The starting design is a 76-residue minibinder against a ParA family protein.

Target sequence: MKTKIISAANQKGGVGKTTTLVNLGSELARKRKVLVIDLDPQGNCSKTLTGQRDFKFEETVAALFDKPKVVSIVDLIQPAQLNGNSIENLYVVPADVQLSRVIETSLTKINRERILEKQLAKLGDTYDFILLDTPPNLSLTTLNAIQASV

Starting binder sequence: MRRRVPLEDVSFFFMDDDGENHVIDQDALQAFLAELSSGDLSAAERDRLIDGFFAEAAQYSREDFDEVVRELERRR

Structure prediction before any mutation:
């Protein structure tokens, strides 16, 4: 079974982007294994799927970009919940505001893309779908880097 | 027949099993979600809807994806 990767693309207004992605992930998860990776420092997706907006740094995708040789995306995956209810087959890698600092101080654009590409490769075909909630500053080149790795 | 998806109609990109990127039309995505949220679907019906939606989304050409990519880069 080959993992399908879906990335949020629309930057115009952004209204409903996180809600649509969460609804898509929830409906797919009724039958398929779904991982949502929050790549937006605002953390709206993470808040919706975990009930939390603030995390320990080591729990978030920021830790992945900060120390990619030590941190594995596999260790960041946690079960998702929606409105306090666990959702079977739905998982999340959270983000919060700490991601902005790591991106601004530590990463080139190319390095960010290569880190994510390598980390997603560790997942193999464990998930039927991976949904990326991408911010404007990570959007398109991240998708092209993932496409090129296949 | 050539298809073009206007940028304001694009909600998501989708990478298929062969690693090819496609655009997902906003209206098509919302209709798909409405059907999936129905309480009347069997497991087999859900599978057909999911597979059918992504097969239909893959009909958009690589040229349409590249056009959306270029437009987003201009807005960066």
């Amino acid at each position: 079974m080959k993992t399908k990767i879906i990335s949020a693309a629309n930057q115009k207004g952004g209204v409903g982007k996180t809600t649509t992605l969460v609804n898509l992930g929830s409906e797919l998860a009724r039958k398929r294994k779904v991982l949502v990776i929050d790549l937006d420092p605002q953390g709206n997706c993470s808040k919706t799927l975990t009930g939390q907006r603030d995390f320990k740094f080591e729990e978030t995708v920021a830790a992945l970009f900060d120390k990619p040789k030590v941190v594995s995306i596999v260790d960041l995956i946690q079960p998702a919940q929606l409105n306090g209810n666990s959702i079977e087959n739905l998982y999340v890698v959270p983000a919060d505001v700490q991601l902005s600092r790591v991106i601004e101080t530590s990463l080139t654009k190319i390095n960010r893309e290569r880190i994510l590409e390598k980390q997603l490769a560790k997942l193999g075909d464990t998930y039927d779908f991976i949904l990326l909630d991408t911010p404007p500053n990570l959007s398109l080149t991240t998708l092209n880097a993932i496409q090129a790795s296949v | 027949m050539r298809r073009r998806v206007p940028l304001e109609d694009v909600s998501f990109f989708f990478m298929d099993d062969d690693g090819e990127n496609h655009v997902i039309d906003q209206d098509a995505l919302q209709a798909f979600l409405a059907e999936l949220s129905s309480g009347d679907l069997s497991a087999a019906e859900r599978d057909r809807l999911i597979d059918g939606f992504f097969a239909e989304a893959a009909q958009y050409s690589r040229e349409d994806f590249d056009e959306v990519v270029r437009e987003l880069e201009r807005r960066r």

The binder's first strand pairs with a target strand, with backbone hydrogen bonds from Ser11, Phe13 and Met15 to target Ala9, Ser7 and Ile5. Its first two helices lie against the target stretch from Thr20 to Arg32, and its third reaches target Leu140 and Leu143. All structures and outcomes here are computed, and none has been tested experimentally. Each variant swaps binder residues in the reference, the best design so far.

## Position 76

Arg76, at the binder's tail, has no steady target contact. Any binding penalty from arginine 76 to glutamine?

Prediction: None, and no bonus either. Gln76 hydrogen-bonds to target Asn137, but a bond at a chain end may be worth little. The reference stays.

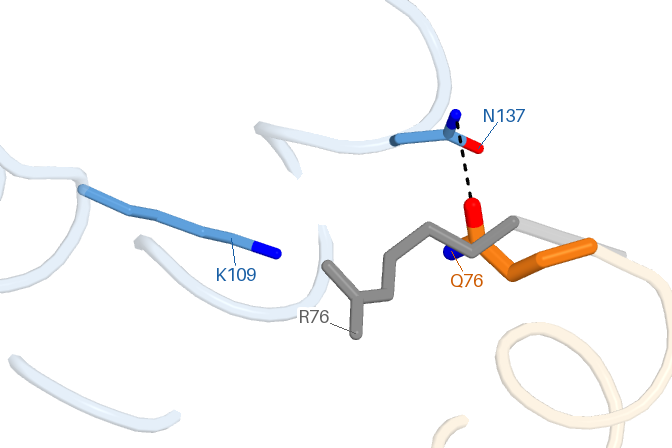
Arginine 76 to glutamine with target Lys109 and Asn137, showing the old side chain in gray, the new in orange and target residues in blue. Only one of the repeated predictions is pictured each time, with dashes for its possible hydrogen bonds; the text counts only contacts that most of the models share.

## Position 20

Glu20, on the binder's second strand, only grazes target Gln147. Weaker or stronger: the binder with glutamate 20 to lysine?

Prediction: Neither. Lysine grazes the same residue, suggesting that charge matters little here. The swap is not kept.

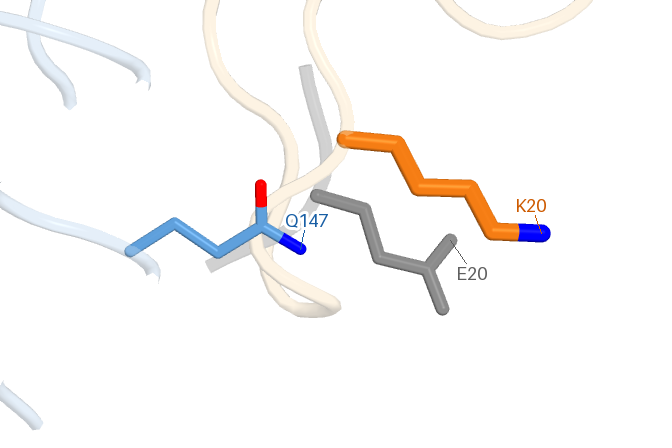
Glutamate 20 to lysine, with target Gln147.

## Positions 11 and 51

Binder Ser11 pairs with target Ala9, and Asp51 in the second helix forms a salt bridge with target Arg32. Are serine 11 to alanine and aspartate 51 to asparagine likely to hurt the interaction?

Prediction: Yes, badly, and both are dropped. The binder can no longer be placed reliably. Losing the charge that faces target Arg32 could be responsible, but this variant cannot separate the swaps.

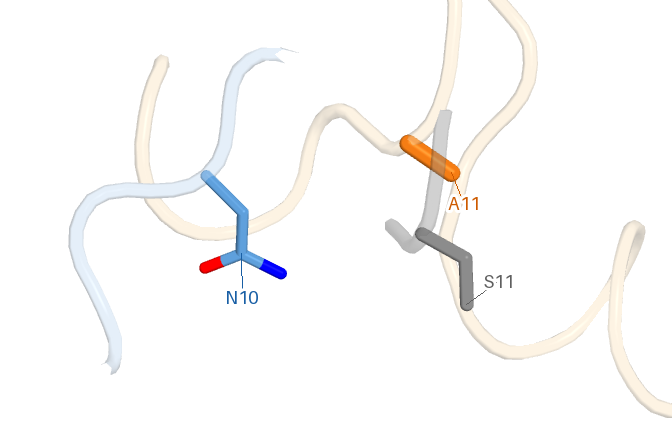
Serine 11 to alanine, with target Asn10.

## Position 36

Leu36, in the binder's first helix, rests against target Glu27. Before leucine 36 to arginine goes on the order sheet, does it hurt binding?

Prediction: Yes, modelled binding suffers greatly, so leucine stays. No dependable bound arrangement emerges. Although arginine could pair with glutamate, this spot probably needs compact, nonpolar packing.

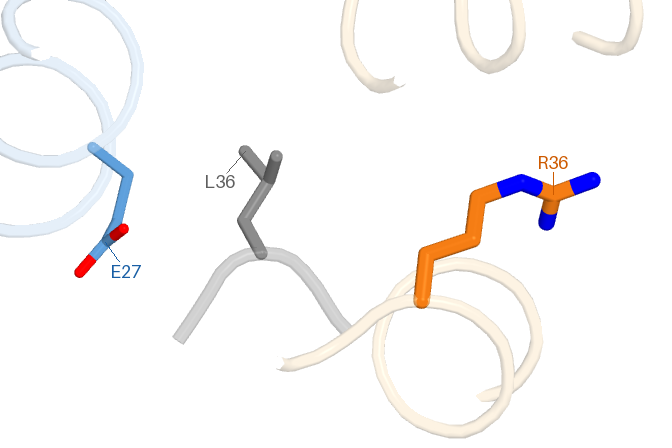
Leucine 36 to arginine, laid onto the earlier design's pose, with target Glu27.

## Positions 50 and 65

Binder Ile50, in the second helix, touches target Leu28 and Arg32, while Phe65, in the third, touches target Leu143. Do isoleucine 50 to phenylalanine and phenylalanine 65 to leucine favor or disfavor binding?

Prediction: They disfavor it and are discarded. The binder's placement becomes uncertain. A ring might crowd position 50, or leucine might underfill position 65.

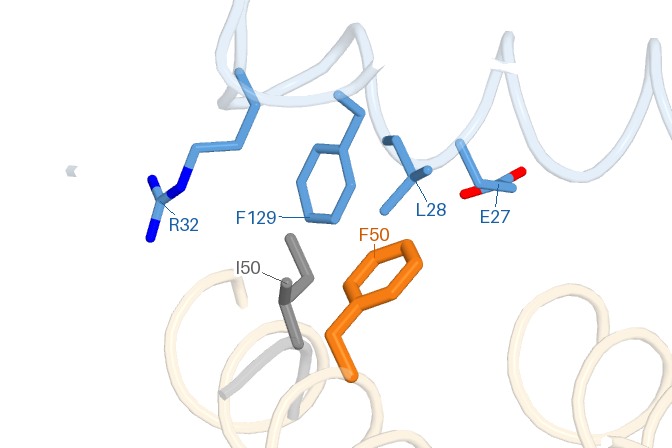
Isoleucine 50 to phenylalanine, with target Glu27, Leu28, Arg32 and Phe129.

## Positions 15 and 33

Binder Met15 lies against target Ile5, Ile146 and Gln147, and Leu33, in the first helix, against target Asn23 and Leu24. Do methionine 15 to glutamate and leucine 33 to isoleucine cost anything in binding?

Prediction: No, predicted binding improves, and this becomes the reference. Glu15 keeps the backbone bond but loses methionine's packing, while Ile33 keeps both partners. Binder Val10 gains target Asn10 and Lys17 as Phe12 and Phe13 shed some contacts. The strand may settle more favorably, though neither swap can be credited alone.

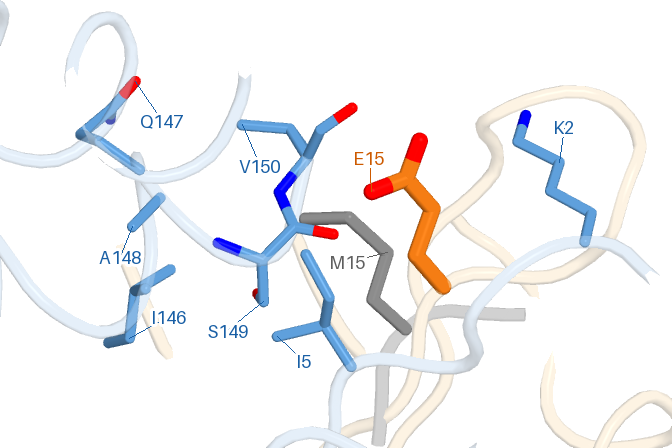
Methionine 15 to glutamate, with target residues including Lys2, Ile5, Ile146 and Gln147.

## Position 43

Ala43, in the binder's second helix, makes no lasting target contact. Any binding penalty from alanine 43 to aspartate?

Prediction: None, but no bonus. Asp43 forms a salt bridge with target Lys31, perhaps too exposed to water to add much. Alanine stays.

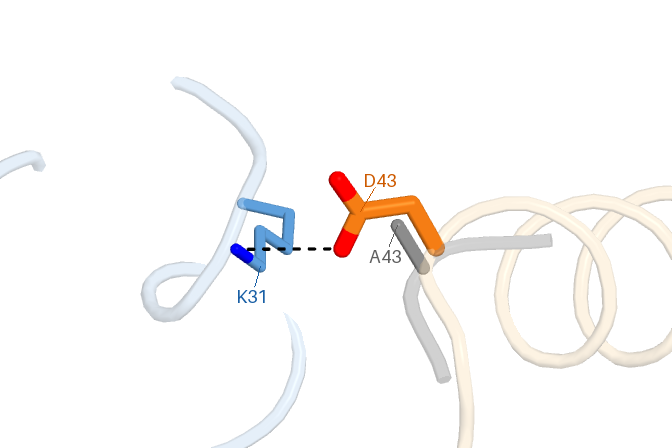
Alanine 43 to aspartate, with target Lys31.

## Position 11

Binder Ser11 hydrogen-bonds to target Ala9, backbone to backbone. Weaker or stronger: the binder with serine 11 to alanine alone?

Prediction: Neither, and the reference stands. The bond survives, since it needs no hydroxyl. This points to the Asp51 swap as the trouble in the earlier pair, although the reference has since changed.

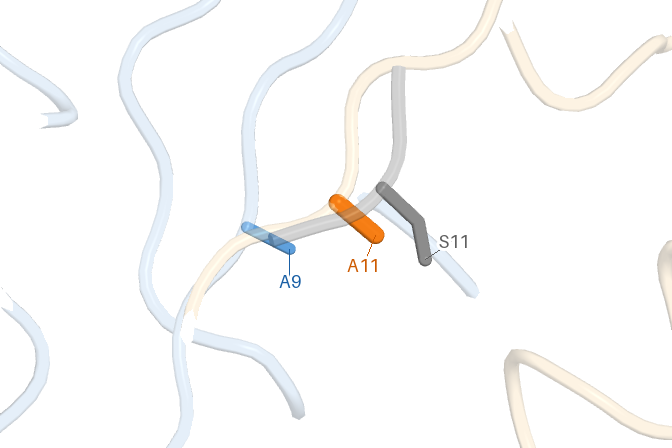
Serine 11 to alanine, with target Ala9.

## Positions 26 and 76

Binder Gln26, in the first helix, has no regular target partner, and Arg76 now sits near target Lys109, another positive charge. Are glutamine 26 to asparagine and arginine 76 to glutamine likely to hurt the interaction?

Prediction: No, they should help, and both enter the reference. Gln76 meets target Asn137, while binder Phe65 and Val69 meet target Leu143 and Leu140. Relieving repulsion may seat the third helix better, but the tail swap alone is neutral in the starting design, so credit stays with the pair.

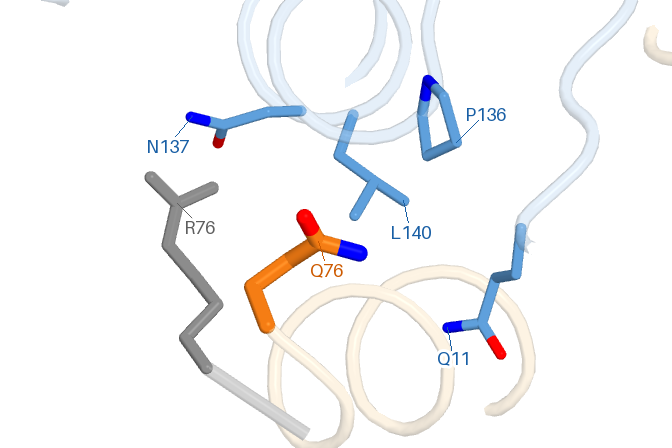
Arginine 76 to glutamine, the old binder laid onto the new pose, with target Gln11, Pro136, Asn137 and Leu140.

## Positions 50 and 76

Binder Ile50 touches target Leu28, and Gln76 touches target Asn137. Before isoleucine 50 to threonine and glutamine 76 to serine are ordered, do they hurt binding?

Prediction: Yes, expected binding suffers severely, and neither is kept. Both smaller residues merely brush the target, and binder Phe13 and Phe65 lose target Leu143. Polar threonine in a hydrophobic spot is a plausible cause, though the shorter side chain at 76 may contribute.

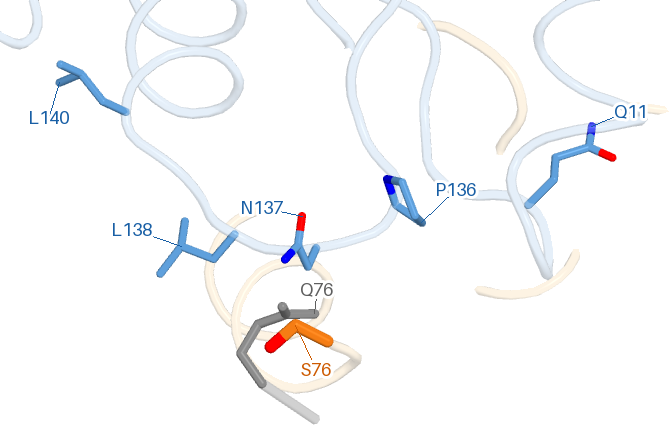
Glutamine 76 to serine, with target Gln11, Pro136, Asn137, Leu138 and Leu140.

## Positions 14 and 21

On the binder's strands, Phe14 lies against target Lys4 and Asn21 against target Gln147. Do phenylalanine 14 to glutamine and asparagine 21 to leucine favor or disfavor binding?

Prediction: They disfavor it, leaving the reference unchanged. Gln14 reaches target Ile6, Leu21 finds no steady partner, and the third helix loses contacts with target Leu140. Either the missing ring or the missing polar group at 21 could matter.

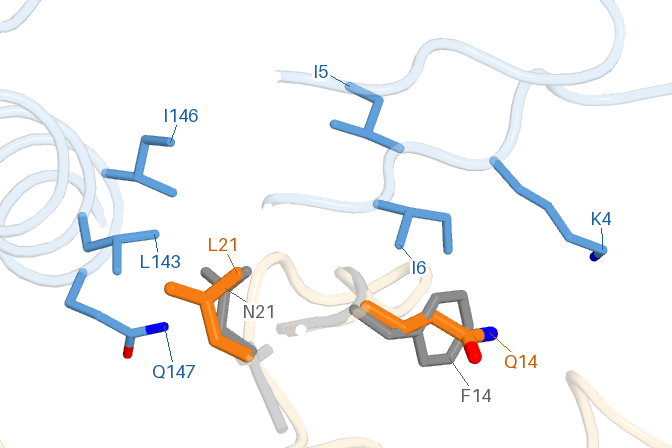
Asparagine 21 to leucine and phenylalanine 14 to glutamine, with target residues including Lys4, Ile6 and Gln147.

## Positions 46 and 65

Binder Arg46, in the second helix, hydrogen-bonds to the backbone of target Glu27 and leans on the like-charged target Arg30. Binder Phe65 touches target Leu143 and Gln147. Do arginine 46 to lysine and phenylalanine 65 to glutamine cost anything?

Prediction: Yes, some computed binding is lost, and both are dropped. Lys46 touches target Lys31 and remains near target Arg30 without the hydrogen bond, while Gln65 disengages. Either loss might explain the decline.

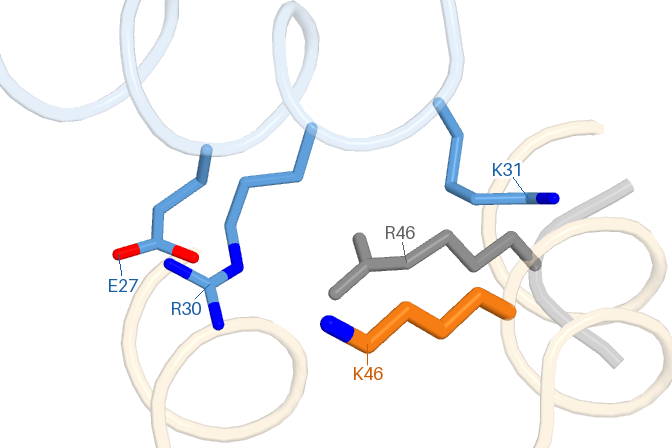
Arginine 46 to lysine, with target Glu27, Arg30 and Lys31.

## Position 68

Val68, in the binder's third helix, has no consistent target contact. Any binding penalty from valine 68 to alanine?

Prediction: None; it is a bonus, and this becomes the reference. Ala68 also stays off the target, and binder Phe13 and Phe65 lose some packing, so contacts do not explain the gain. Alanine's greater preference for helices may help the fold.

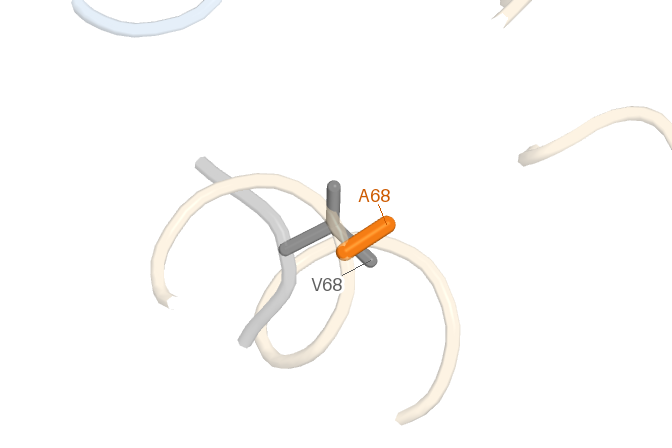
Valine 68 to alanine, with no target residue near enough to draw.

## Positions 32 and 59

Binder Phe32, in the first helix, covers target Leu24, while Gln59, in the second, has no steady target partner. Weaker or stronger: the binder with phenylalanine 32 to leucine and glutamine 59 to serine?

Prediction: Weaker, so the reference stays. Leu32 hardly reaches target Leu24, and binder Ser37 leaves target Glu27. Reduced hydrophobic cover seems the likelier cause, though the swaps are not separated.

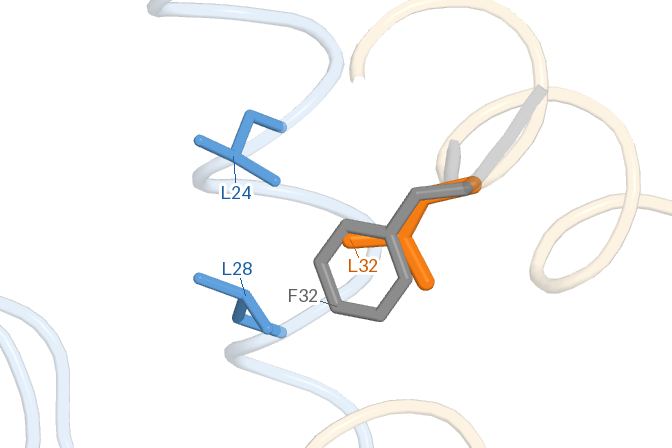
Phenylalanine 32 to leucine, with target Leu24 and Leu28.

## Positions 13 and 72

Binder Phe13 pairs with the backbone of target Ser7. Leu72, in the binder's third helix, touches target Ala9 and Gln11, with a backbone hydrogen bond to the latter. Are phenylalanine 13 to glutamine and leucine 72 to isoleucine likely to hurt the interaction?

Prediction: Yes, greatly, and neither is carried forward. Gln13 keeps the strand bond, but Ile72 loses hold and the binder shifts. Removing the ring or branching position 72 closer to the backbone may upset the packing of strand and helix.

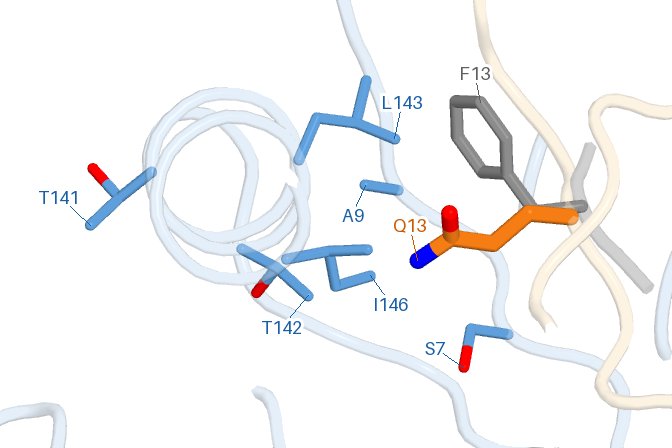
Phenylalanine 13 to glutamine, with target residues including Ser7, Ala9, Leu143 and Ile146.

## Positions 12 and 52

Binder Phe12 sits among target Ala8, Thr20 and Leu21, while Gly52, in the second helix, makes no lasting target contact. Before phenylalanine 12 to alanine and glycine 52 to serine go on order, do they hurt binding?

Prediction: Yes, modelled binding falls sharply, and both are discarded. Ala12 only skims the target strand. Binder Asp9 gains a salt bridge with target Lys12, but Val10 leaves target Lys17 and Glu15 unpairs from target Ile5. The ring's absence probably leaves a cavity.

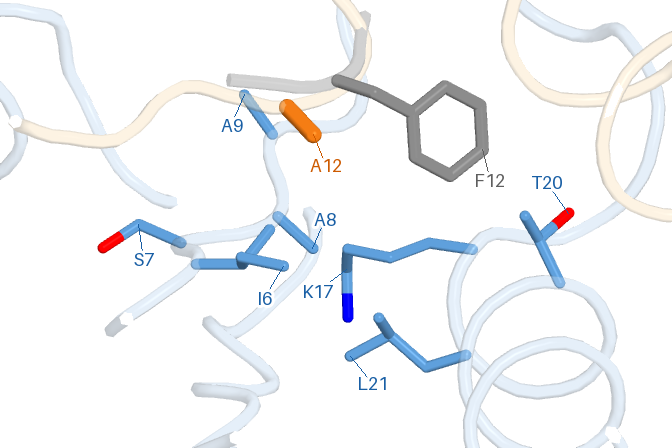
Phenylalanine 12 to alanine, with target Ile6 through Ala9, Lys17, Thr20 and Leu21.

## Position 12

In the reference, binder Phe12 spans target Ala8 on the strand and target Thr20 and Leu21 on the helix. Does phenylalanine 12 to alanine alone favor or disfavor binding?

Prediction: It strongly disfavors it, so phenylalanine stays. Alanine again skims the strand, the binder shifts, and its Val10, Glu15 and Arg46 lose contacts. The damage needs no change at 52, suggesting that this ring anchors the interface.

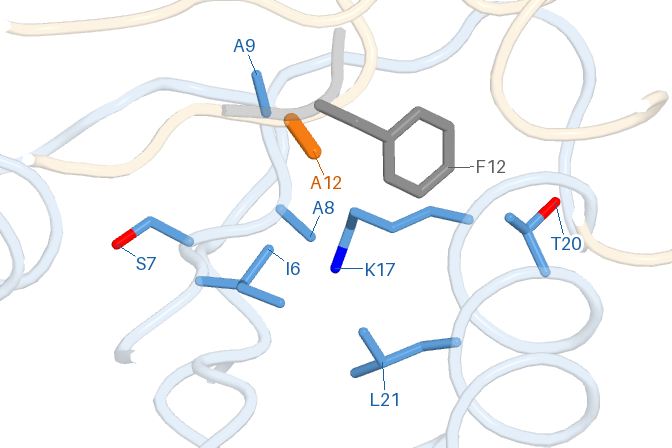
Phenylalanine 12 to alanine, with target residues including Ala8, Thr20 and Leu21.

## Position 1

Met1, in the binder's opening loop, has no steady target contact. Does methionine 1 to glutamine cost anything in binding?

Prediction: Yes, expected binding drops, and methionine stays. Gln1 has no steady contact either, and binder Gln76 gains a hydrogen bond to the backbone of target Pro136. The contacts leave this result unexplained.

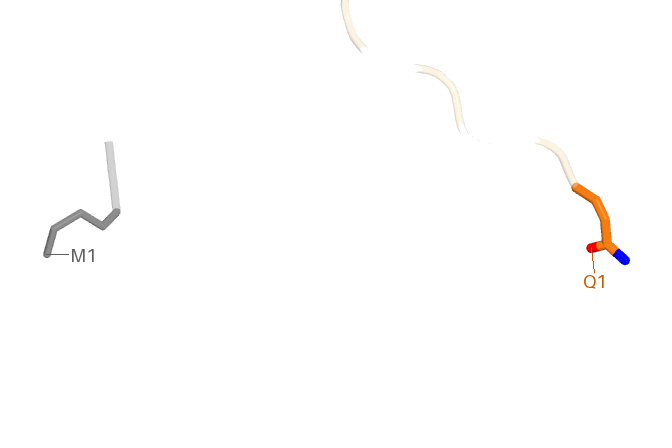
Methionine 1 to glutamine, the old binder laid onto the new pose, with no target residue near enough to draw.

## What does this target want?

The best design carries methionine 15 to glutamate, glutamine 26 to asparagine, leucine 33 to isoleucine, valine 68 to alanine and arginine 76 to glutamine. It is predicted to be far better than the start, with a confidently modelled interface.

Final binder sequence: MRRRVPLEDVSFFFEDDDGENHVIDNDALQAFIAELSSGDLSAAERDRLIDGFFAEAAQYSREDFDEAVRELERRQ

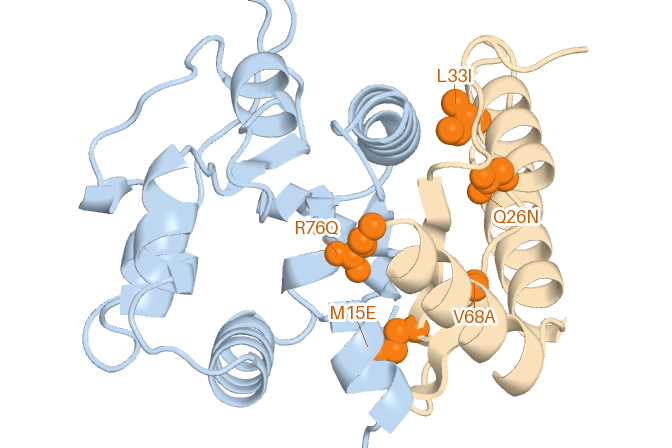
The final complex, with the target pale blue, the binder pale orange and side chains that differ from the start as orange spheres.

The predictions favor a binder strand paired through positions 11, 13 and 15 with target Ala9, Ser7 and Ile5. Position 11 accepts serine or alanine, and 15 accepts glutamate. The clearest side-chain preference is a large hydrophobic group at 12, where phenylalanine fills the space between the target's strand and helix.

Along the target helix, they favor nonpolar binder residues: Leu29, Phe32 and Ile33 over target Leu24, and Leu36 and Ile50 over target Leu28. At the polar rim, binder Arg46 bonds to the backbone of target Glu27, and Asp47 pairs with target Arg32. Paired swaps suggest keeping binder Phe13, Phe14, Asn21, Asp51, Phe65 and Leu72, without proving each one. Alanine is favored at 68, as is Asn26 together with Gln76.

The predictions argue against cutting position 12 down to alanine or putting arginine at 36 and, less certainly, against shrinking 32 or changing the size and polarity of 50. An extra hydrogen bond or salt bridge at the edge brings no predicted gain by itself.